Mutating an antibody Fv against ribosomal protein bS16

The target was the bacterial small ribosomal subunit protein bS16: MVIVRLARGGSKKRPFFNIHVCDSRTRRDGRFIERLGYYNPVAAGQATRLVVDLERLAFWQSNGAQLSDTVARLVKEFKAQPAAEAPAAE

The starting Fv, with heavy (H:) and light (L:) chains each numbered sequentially, was: VH: EVQLVESGGGLVQPGGSLRLSCAASGFDIFIYWIHWVRQAPGKGLEWVASIHPLAEITSYADSVKGRFTISADTSKNTAYLQMNSLRAEDTAVYYCARTSLGVGTSDDATNALPYWGQGTLVTVSS VL: DIQMTQSPSSLSASVGDRVTITCRASQSISNFLAWYQQKPGKAPKLLIYSASSLASGVPSRFSGSRSGTDFTLTISSLQPEDFATYYCQQSYSDMTFGQGTKVEIK

Co-folded model of the target and the binder:
Amino acid sequence: MVIVRLARGGSKKRPFFNIHVCDSRTRRDGRFIERLGYYNPVAAGQATRLVVDLERLAFWQSNGAQLSDTVARLVKEFKAQPAAEAPAAE
Amino acid sequence: EVQLVESGGGLVQPGGSLRLSCAASGFDIFIYWIHWVRQAPGKGLEWVASIHPLAEITSYADSVKGRFTISADTSKNTAYLQMNSLRAEDTAVYYCARTSLGVGTSDDATNALPYWGQGTLVTVSS
Amino acid sequence: DIQMTQSPSSLSASVGDRVTITCRASQSISNFLAWYQQKPGKAPKLLIYSASSLASGVPSRFSGSRSGTDFTLTISSLQPEDFATYYCQQSYSDMTFGQGTKVEIK
């Protein structure tokens, strides 16, 4: 079964979360099929904190991948942000 | 719509305790920084405490360390500030505020506070 | 602990005046500085983030700039709704606010 889950990295005081497509039967040892993005809650300054590849996510969901609760929360919030469209043609 | 609503303020004697609530709607507090900022009557803004529930990080201003505890209940989408050993100088309006999620738009890429509640008044008086 | 020294503490101005408020950080904070407007009885409103970027819905008469550890908020032509108290805030390490600048009608 294919799942999309967070992989916690970084340190205890400076955590970093990758968004990974994984086989749920695979042992937890950092292995993953594809990285769809990341969440860095302690990113400095103007650094982007949350990145989600929505096209690749849609591909995996259409193929039966399930989202962990936390990934589902992040994706819902990512989609709820105003679309990051380039400044209007002008 | 993002909203933050503080509650639990009131009159309390020095040495007493209060718990403030910050009820959030329109977003999931589990994945955001939530802050408490206070303002004494006629004075400026003072940061009090911060929490990121997913990252399991809390931090406190020196003036409140050991007396105040910030926490979150994700199932209620609510953050809390437990205030113990209250002093007269803790008298203030207490705001909760949220940062942006940081998805690459201008407001989203900062540690600034675009979202604030309306505040709840805490009065510590003998 | 990063100190933010804001000046002046108050000023009097007329509608149409150019107003400048400064904030100095006790150490380098890069561009991690925001400006807020607060009217009596209301929560603060974000005006400027990242030292010079205008927040959504904020009039273009507001601008911010940085020179080293010195930060400036400028109101190019003061309007009646701009009479308020203004605060700077660093976000480089935890959070520190300046003491505030009250802008009053002359």

All structures and binding changes described here were predicted by computation, not measured.

The first trial introduced H:T105P in CDR-H3, where H:Thr105 had no stable contact with the target. The variant's affinity was estimated to be higher than that of the starting design, and the mutation was kept. The proline made no lasting contact either, but nearby H:Asp108 now lay against target Gln46. Proline restricts the backbone, so it may have helped by shaping the loop.

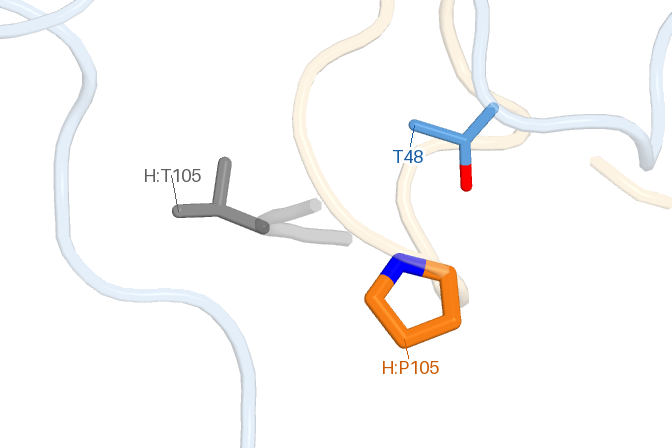
H:T105P near target Thr48, with the old side chain in gray, the new one in orange and the target in blue. The close-ups each come from a single predicted structure, whose polar contacts are dashed; a bond that most other predictions lack is treated as absent in the text.

The second trial combined H:F30R, H:Y32F, H:L54I and H:D108V. H:Phe30 had touched target Thr70, H:Tyr32 had hydrogen-bonded to target Glu77, H:Leu54 had rested on target Leu6, Phe17, Tyr39 and Thr70, and H:Asp108 had met target Gln46. Introduced together, the mutations were predicted to impair binding severely and were dropped. The variant could not be placed reliably on the target. Removing the tyrosine hydroxyl may have contributed, but no single mutation could be blamed.

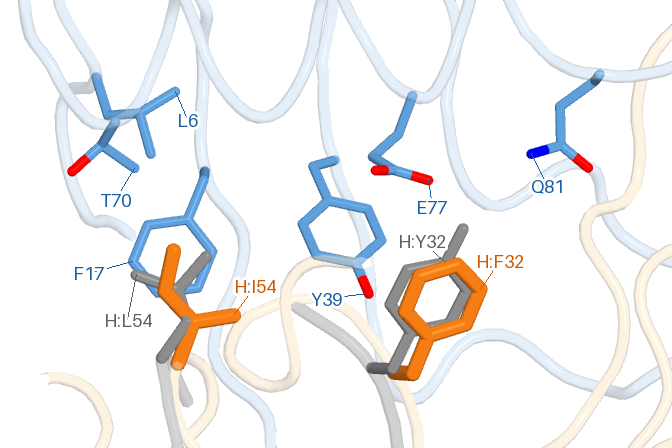
H:L54I and H:Y32F with target Leu6, Phe17, Tyr39 and Glu77.

The third trial made H:I31G, H:Y32W, H:T110S and L:N31Q. In CDR-H1, H:Ile31 had contacted target Leu74 and Glu77, and H:Tyr32 had bonded to that same glutamate. H:Thr110 had only grazed target Gly45 and Arg49, and L:Asn31 target Gln46. This binder was modelled as a much weaker hit than the best design so far and was set aside. No dependable complex emerged, and the individual effects could not be separated.

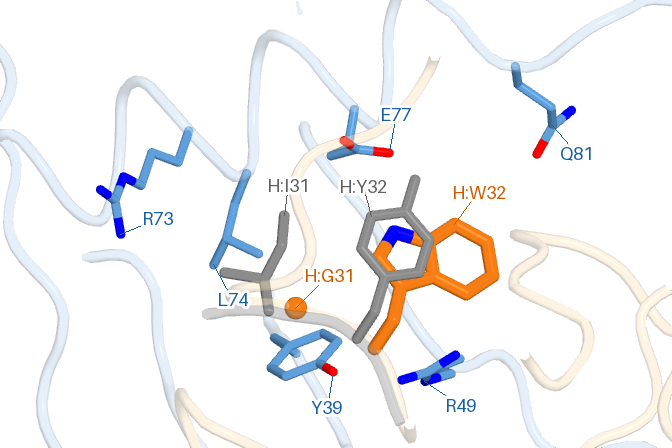
H:I31G and H:Y32W with target Tyr39, Arg73, Leu74 and Glu77.

The fourth trial tested H:I31R alone. Besides touching target Leu74 and Glu77, the isoleucine had hydrogen-bonded through its backbone to target Tyr39. The model estimated that the mutation greatly diminished binding, so it was discarded. There was no trustworthy structure to inspect, but a charged side chain plausibly suited the nonpolar target Leu74 poorly and may have been repelled by target Arg73.

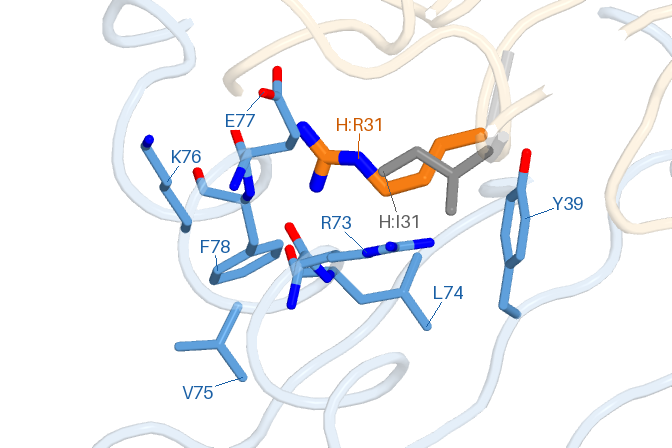
H:I31R among target Tyr39, Arg73, Leu74 and Glu77.

The fifth trial, H:D28G, replaced a CDR-H1 aspartate that lay against target Arg73 and formed a salt bridge with it. The variant's computed binding was weaker than that of the best design so far, and the aspartate stayed. Glycine held no steady contact, and H:Asp108 also parted from target Gln46. Losing the charge pair was the likeliest cause.

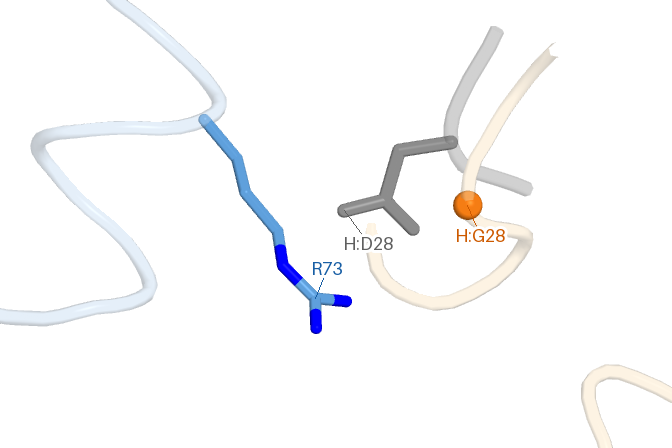
H:D28G beside target Arg73.

The sixth trial grouped H:D28A, H:F30Y, H:A55Y and H:S106E. H:Asp28 had paired with target Arg73 and H:Phe30 had touched target Thr70. H:Ala55 had just reached target Arg8, Pro15, Phe17 and Pro41, and H:Ser106 had brushed target Ala84. Given these mutations, the model expected sharply diminished binding, and none was kept. The binding arrangement was uncertain. Alanine could not preserve the salt bridge, and tyrosine may have crowded the space around H:Ala55, but neither effect was isolated.

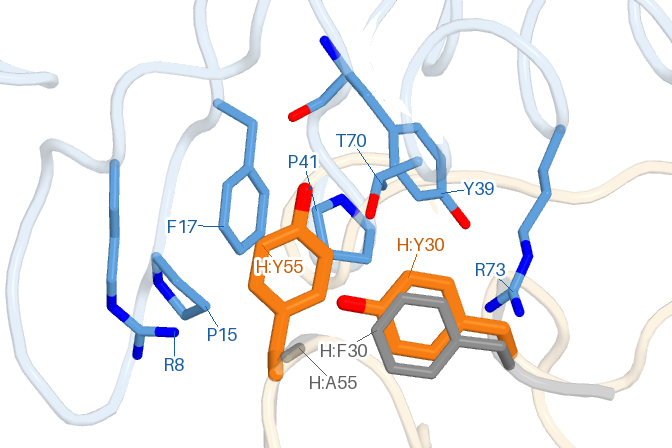
H:A55Y and H:F30Y with target Arg8, Pro15, Phe17, Pro41 and Thr70.

The seventh trial made H:S106P, at the CDR-H3 serine that skimmed target Ala84. Affinity was estimated to be far lower than that of the best design so far, and the mutation was rejected. The model found no convincing placement. So marginal a contact hardly explained the loss; proline may instead have blocked a backbone shape that the loop needed here.

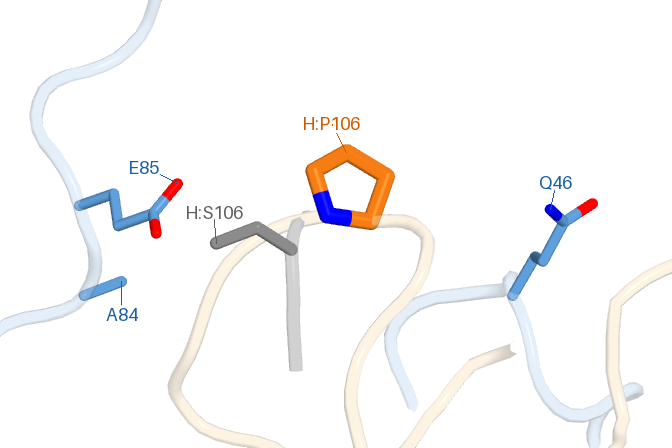
H:S106P near target Gln46, Ala84 and Glu85.

The eighth trial, H:I31F, returned to the isoleucine that touched target Leu74 and Glu77 and bonded through its backbone to target Tyr39. In this binder, the mutation was predicted to improve binding greatly, and it was carried forward. H:Phe31 kept those interactions and also reached target Thr70 and Arg73. Its neighbors gave up some packing: H:Asp28 against target Arg73, and H:Phe30 and H:Leu54 against target Thr70. The broad nonpolar ring probably covered this helix face more fully, adding size without the charge that arginine had brought.

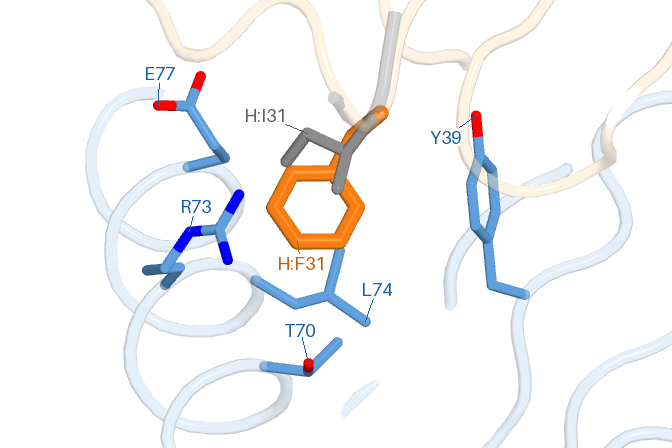
H:I31F with target Tyr39, Thr70, Arg73, Leu74 and Glu77.

The ninth trial introduced H:T110A in CDR-H3, where the threonine now leaned on target Arg49. The binder was modelled as a hit comparable to the best design so far and was not adopted. Alanine maintained the contact, suggesting that threonine's hydroxyl and extra bulk added little in this setting.

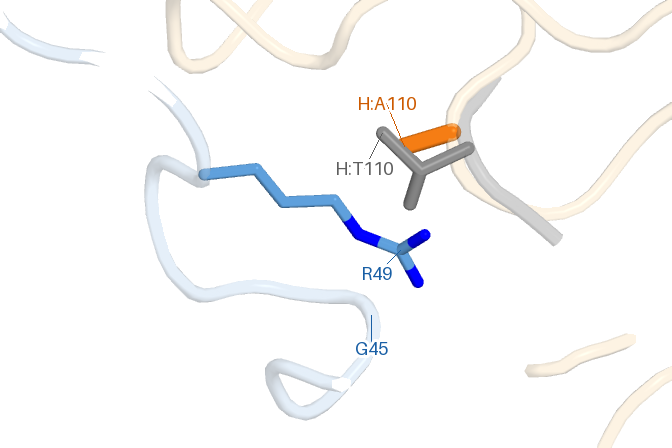
H:T110A beside target Gly45 and Arg49.

The tenth trial tested H:F30L, at a phenylalanine by then only lightly touching target Thr70 and Arg73. The model estimated that binding was essentially unchanged, and the best design so far stood. Leucine made the same faint contacts, so an aromatic ring seemed unnecessary here.

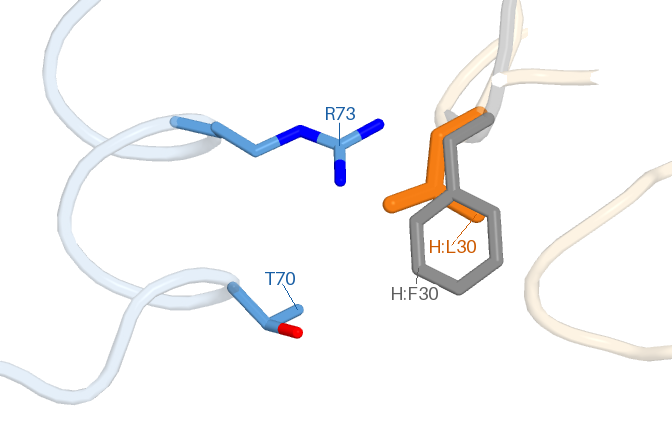
H:F30L beside target Thr70 and Arg73.

The eleventh trial joined H:F30L with H:S106G, H:D108E and H:N111D. H:Phe30 had grazed target Thr70 and Arg73, H:Ser106 had no regular partner, H:Asp108 had brushed target Gln46, and H:Asn111 had hydrogen-bonded to target Arg49. Computed binding was stronger than that of the best design so far, and all four mutations were kept. H:Asp111 formed a salt bridge with target Arg49 and a hydrogen bond to the backbone of target Gly45. H:Leu30 stayed peripheral, H:Gly106 just reached target Pro82, and H:Glu108 had no stable contact. The new charge pair was a plausible explanation, although H:N111D was never tested alone.

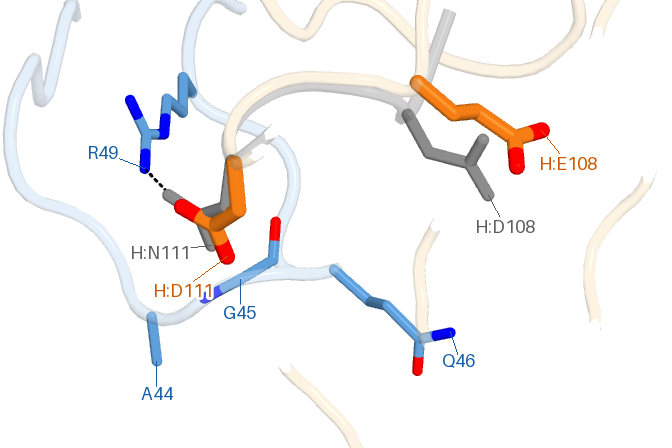
H:N111D and H:D108E with target Ala44, Gly45, Gln46 and Arg49.

The twelfth trial, H:Y32K, replaced the tyrosine that lay against target Glu77 and hydrogen-bonded to it. Given this mutation, the model expected much poorer binding, and the tyrosine was retained. Lysine formed a salt bridge with the glutamate, and H:Thr110 gained a backbone hydrogen bond to target Arg49. However, the ring's packing disappeared, and H:Leu101 lost its contact with target Tyr39. The charge pair apparently could not replace the fit of the tyrosine.

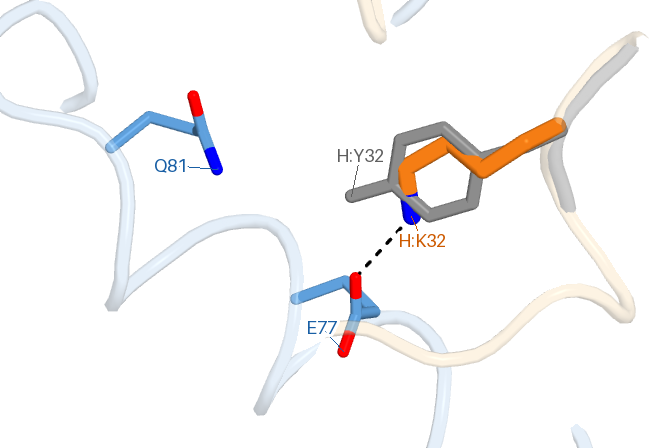
H:Y32K beside target Glu77 and Gln81.

The thirteenth trial made H:W33D in CDR-H1, where tryptophan had hydrogen-bonded to the backbone of target Pro41. Affinity was estimated to be close to that of the best design so far, and the mutation was not taken up. Aspartate formed a salt bridge with target Arg49, and H:Ala55 settled against target Pro41, while H:Phe31 lost packing with target Tyr39 and H:Leu54 with target Leu6. The gains and losses may have roughly cancelled.

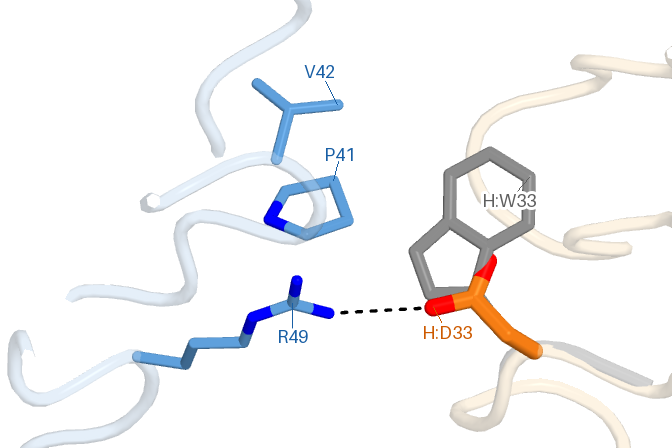
H:W33D with target Pro41, Val42 and Arg49.

The fourteenth trial tested H:F27W, at a CDR-H1 residue that scarcely reached target Glu77. Once introduced, it was predicted to have no appreciable effect on binding and was left out. Tryptophan remained just as marginal, and H:Phe31 lost packing with target Tyr39. The larger ring seemingly found no additional surface to use.

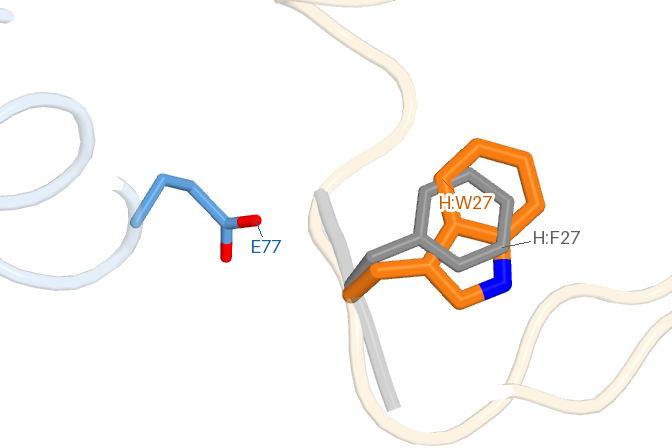
H:F27W near target Glu77.

The fifteenth trial, H:G102V, changed a CDR-H3 glycine whose backbone hydrogen-bonded to the backbone of target Arg49. Modelled binding was far weaker than that of the best design so far, and the glycine stayed. Valine lost the bond and merely brushed target Gln81. H:Val103, H:Phe31 and H:Leu54 lost packing with target Leu50, Tyr39 and Leu6 respectively, although H:Ala55 gained contact with target Pro41. A branched side chain probably prevented the close backbone approach that glycine allowed.

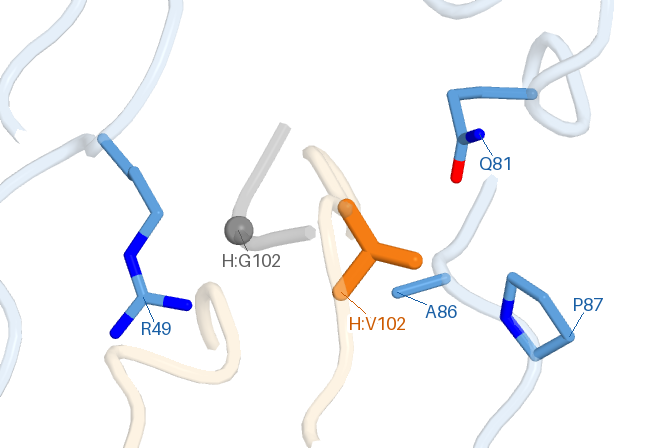
H:G102V with target Arg49 and Gln81.

The sixteenth trial combined H:F27K, H:V103T, H:G106V and L:N31T. H:Val103 had nestled against target Leu50, Phe78 and Gln81. H:Phe27 had grazed target Glu77 and H:Gly106 target Pro82, while L:Asn31 had no steady partner. The model expected diminished binding, and the set was dropped. H:Thr103 kept the same neighbors, H:Val106 met target Ala83, H:Lys27 made only glancing contacts, and L:Thr31 made no lasting ones. H:Phe31 and H:Leu101 both lost packing with target Tyr39. Placing a hydroxyl against the nonpolar target Leu50 and Phe78 may have been costly, but no variant isolated that change.

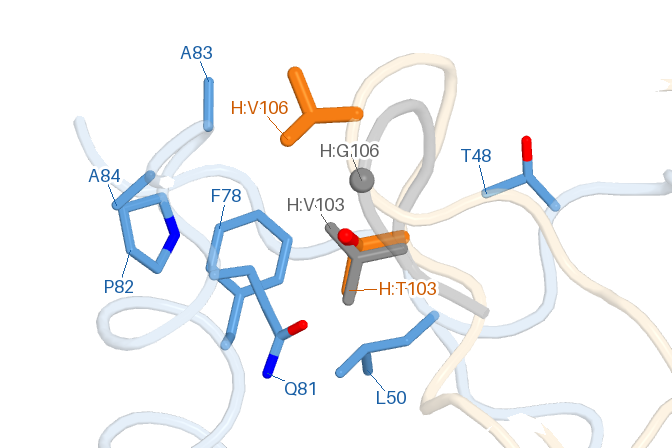
H:V103T and H:G106V with target Leu50, Phe78, Gln81, Pro82 and Ala83.

The seventeenth trial, H:Y32N, revisited the tyrosine that packed against and bonded to target Glu77. Affinity was estimated to be lower than that of the best design so far, and the mutation was discarded. Asparagine only skimmed target Tyr39 and Glu77, and H:Leu54 lost contact with target Leu6. It was probably too short to reproduce the tyrosine's interactions and, like lysine, lacked the ring.

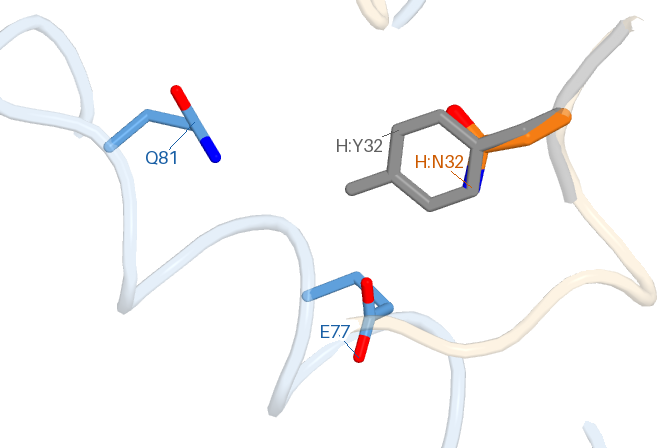
H:Y32N beside target Glu77 and Gln81.

The best design overall came from the eleventh trial and carried H:F30L, H:I31F, H:T105P, H:S106G, H:D108E and H:N111D. It had a confidently modelled interface and was predicted to bind far better than the start. Its sequence was: VH: EVQLVESGGGLVQPGGSLRLSCAASGFDILFYWIHWVRQAPGKGLEWVASIHPLAEITSYADSVKGRFTISADTSKNTAYLQMNSLRAEDTAVYYCARTSLGVGPGDEATDALPYWGQGTLVTVSS VL: DIQMTQSPSSLSASVGDRVTITCRASQSISNFLAWYQQKPGKAPKLLIYSASSLASGVPSRFSGSRSGTDFTLTISSLQPEDFATYYCQQSYSDMTFGQGTKVEIK

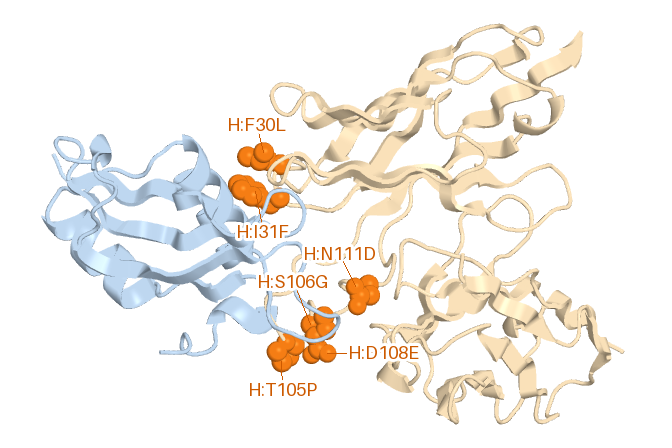
The whole final complex, with the target in pale blue, the binder in pale orange and the side chains that differ from the start as orange spheres.

The predictions favored an interface carried mostly by the heavy chain. Against the target helix bearing Thr70, Arg73, Leu74 and Glu77, they preferred a large nonpolar ring at H:Phe31, a ring with a hydrogen-bonding tip at H:Tyr32, and an acid at H:Asp28. Around target Arg49 and Leu50, they favored H:Gly102 for backbone pairing and, on evidence from combined mutations only, a nonpolar H:Val103 and an acidic H:Asp111. H:His52, H:Leu54 and H:Leu101 surrounded target Tyr39 in the final model, though none was tested alone.

The predictions argued against arginine at H:31, lysine or asparagine at H:32, removing the acid at H:28, and a branched side chain at H:102. Proline was favored at H:105 but strongly disfavored at H:106, while the single substitutions at H:27, H:30, H:33 and H:110 made little difference. A new salt bridge was not enough by itself: the model favored designs that added interactions while preserving the central packing and backbone hydrogen bonds.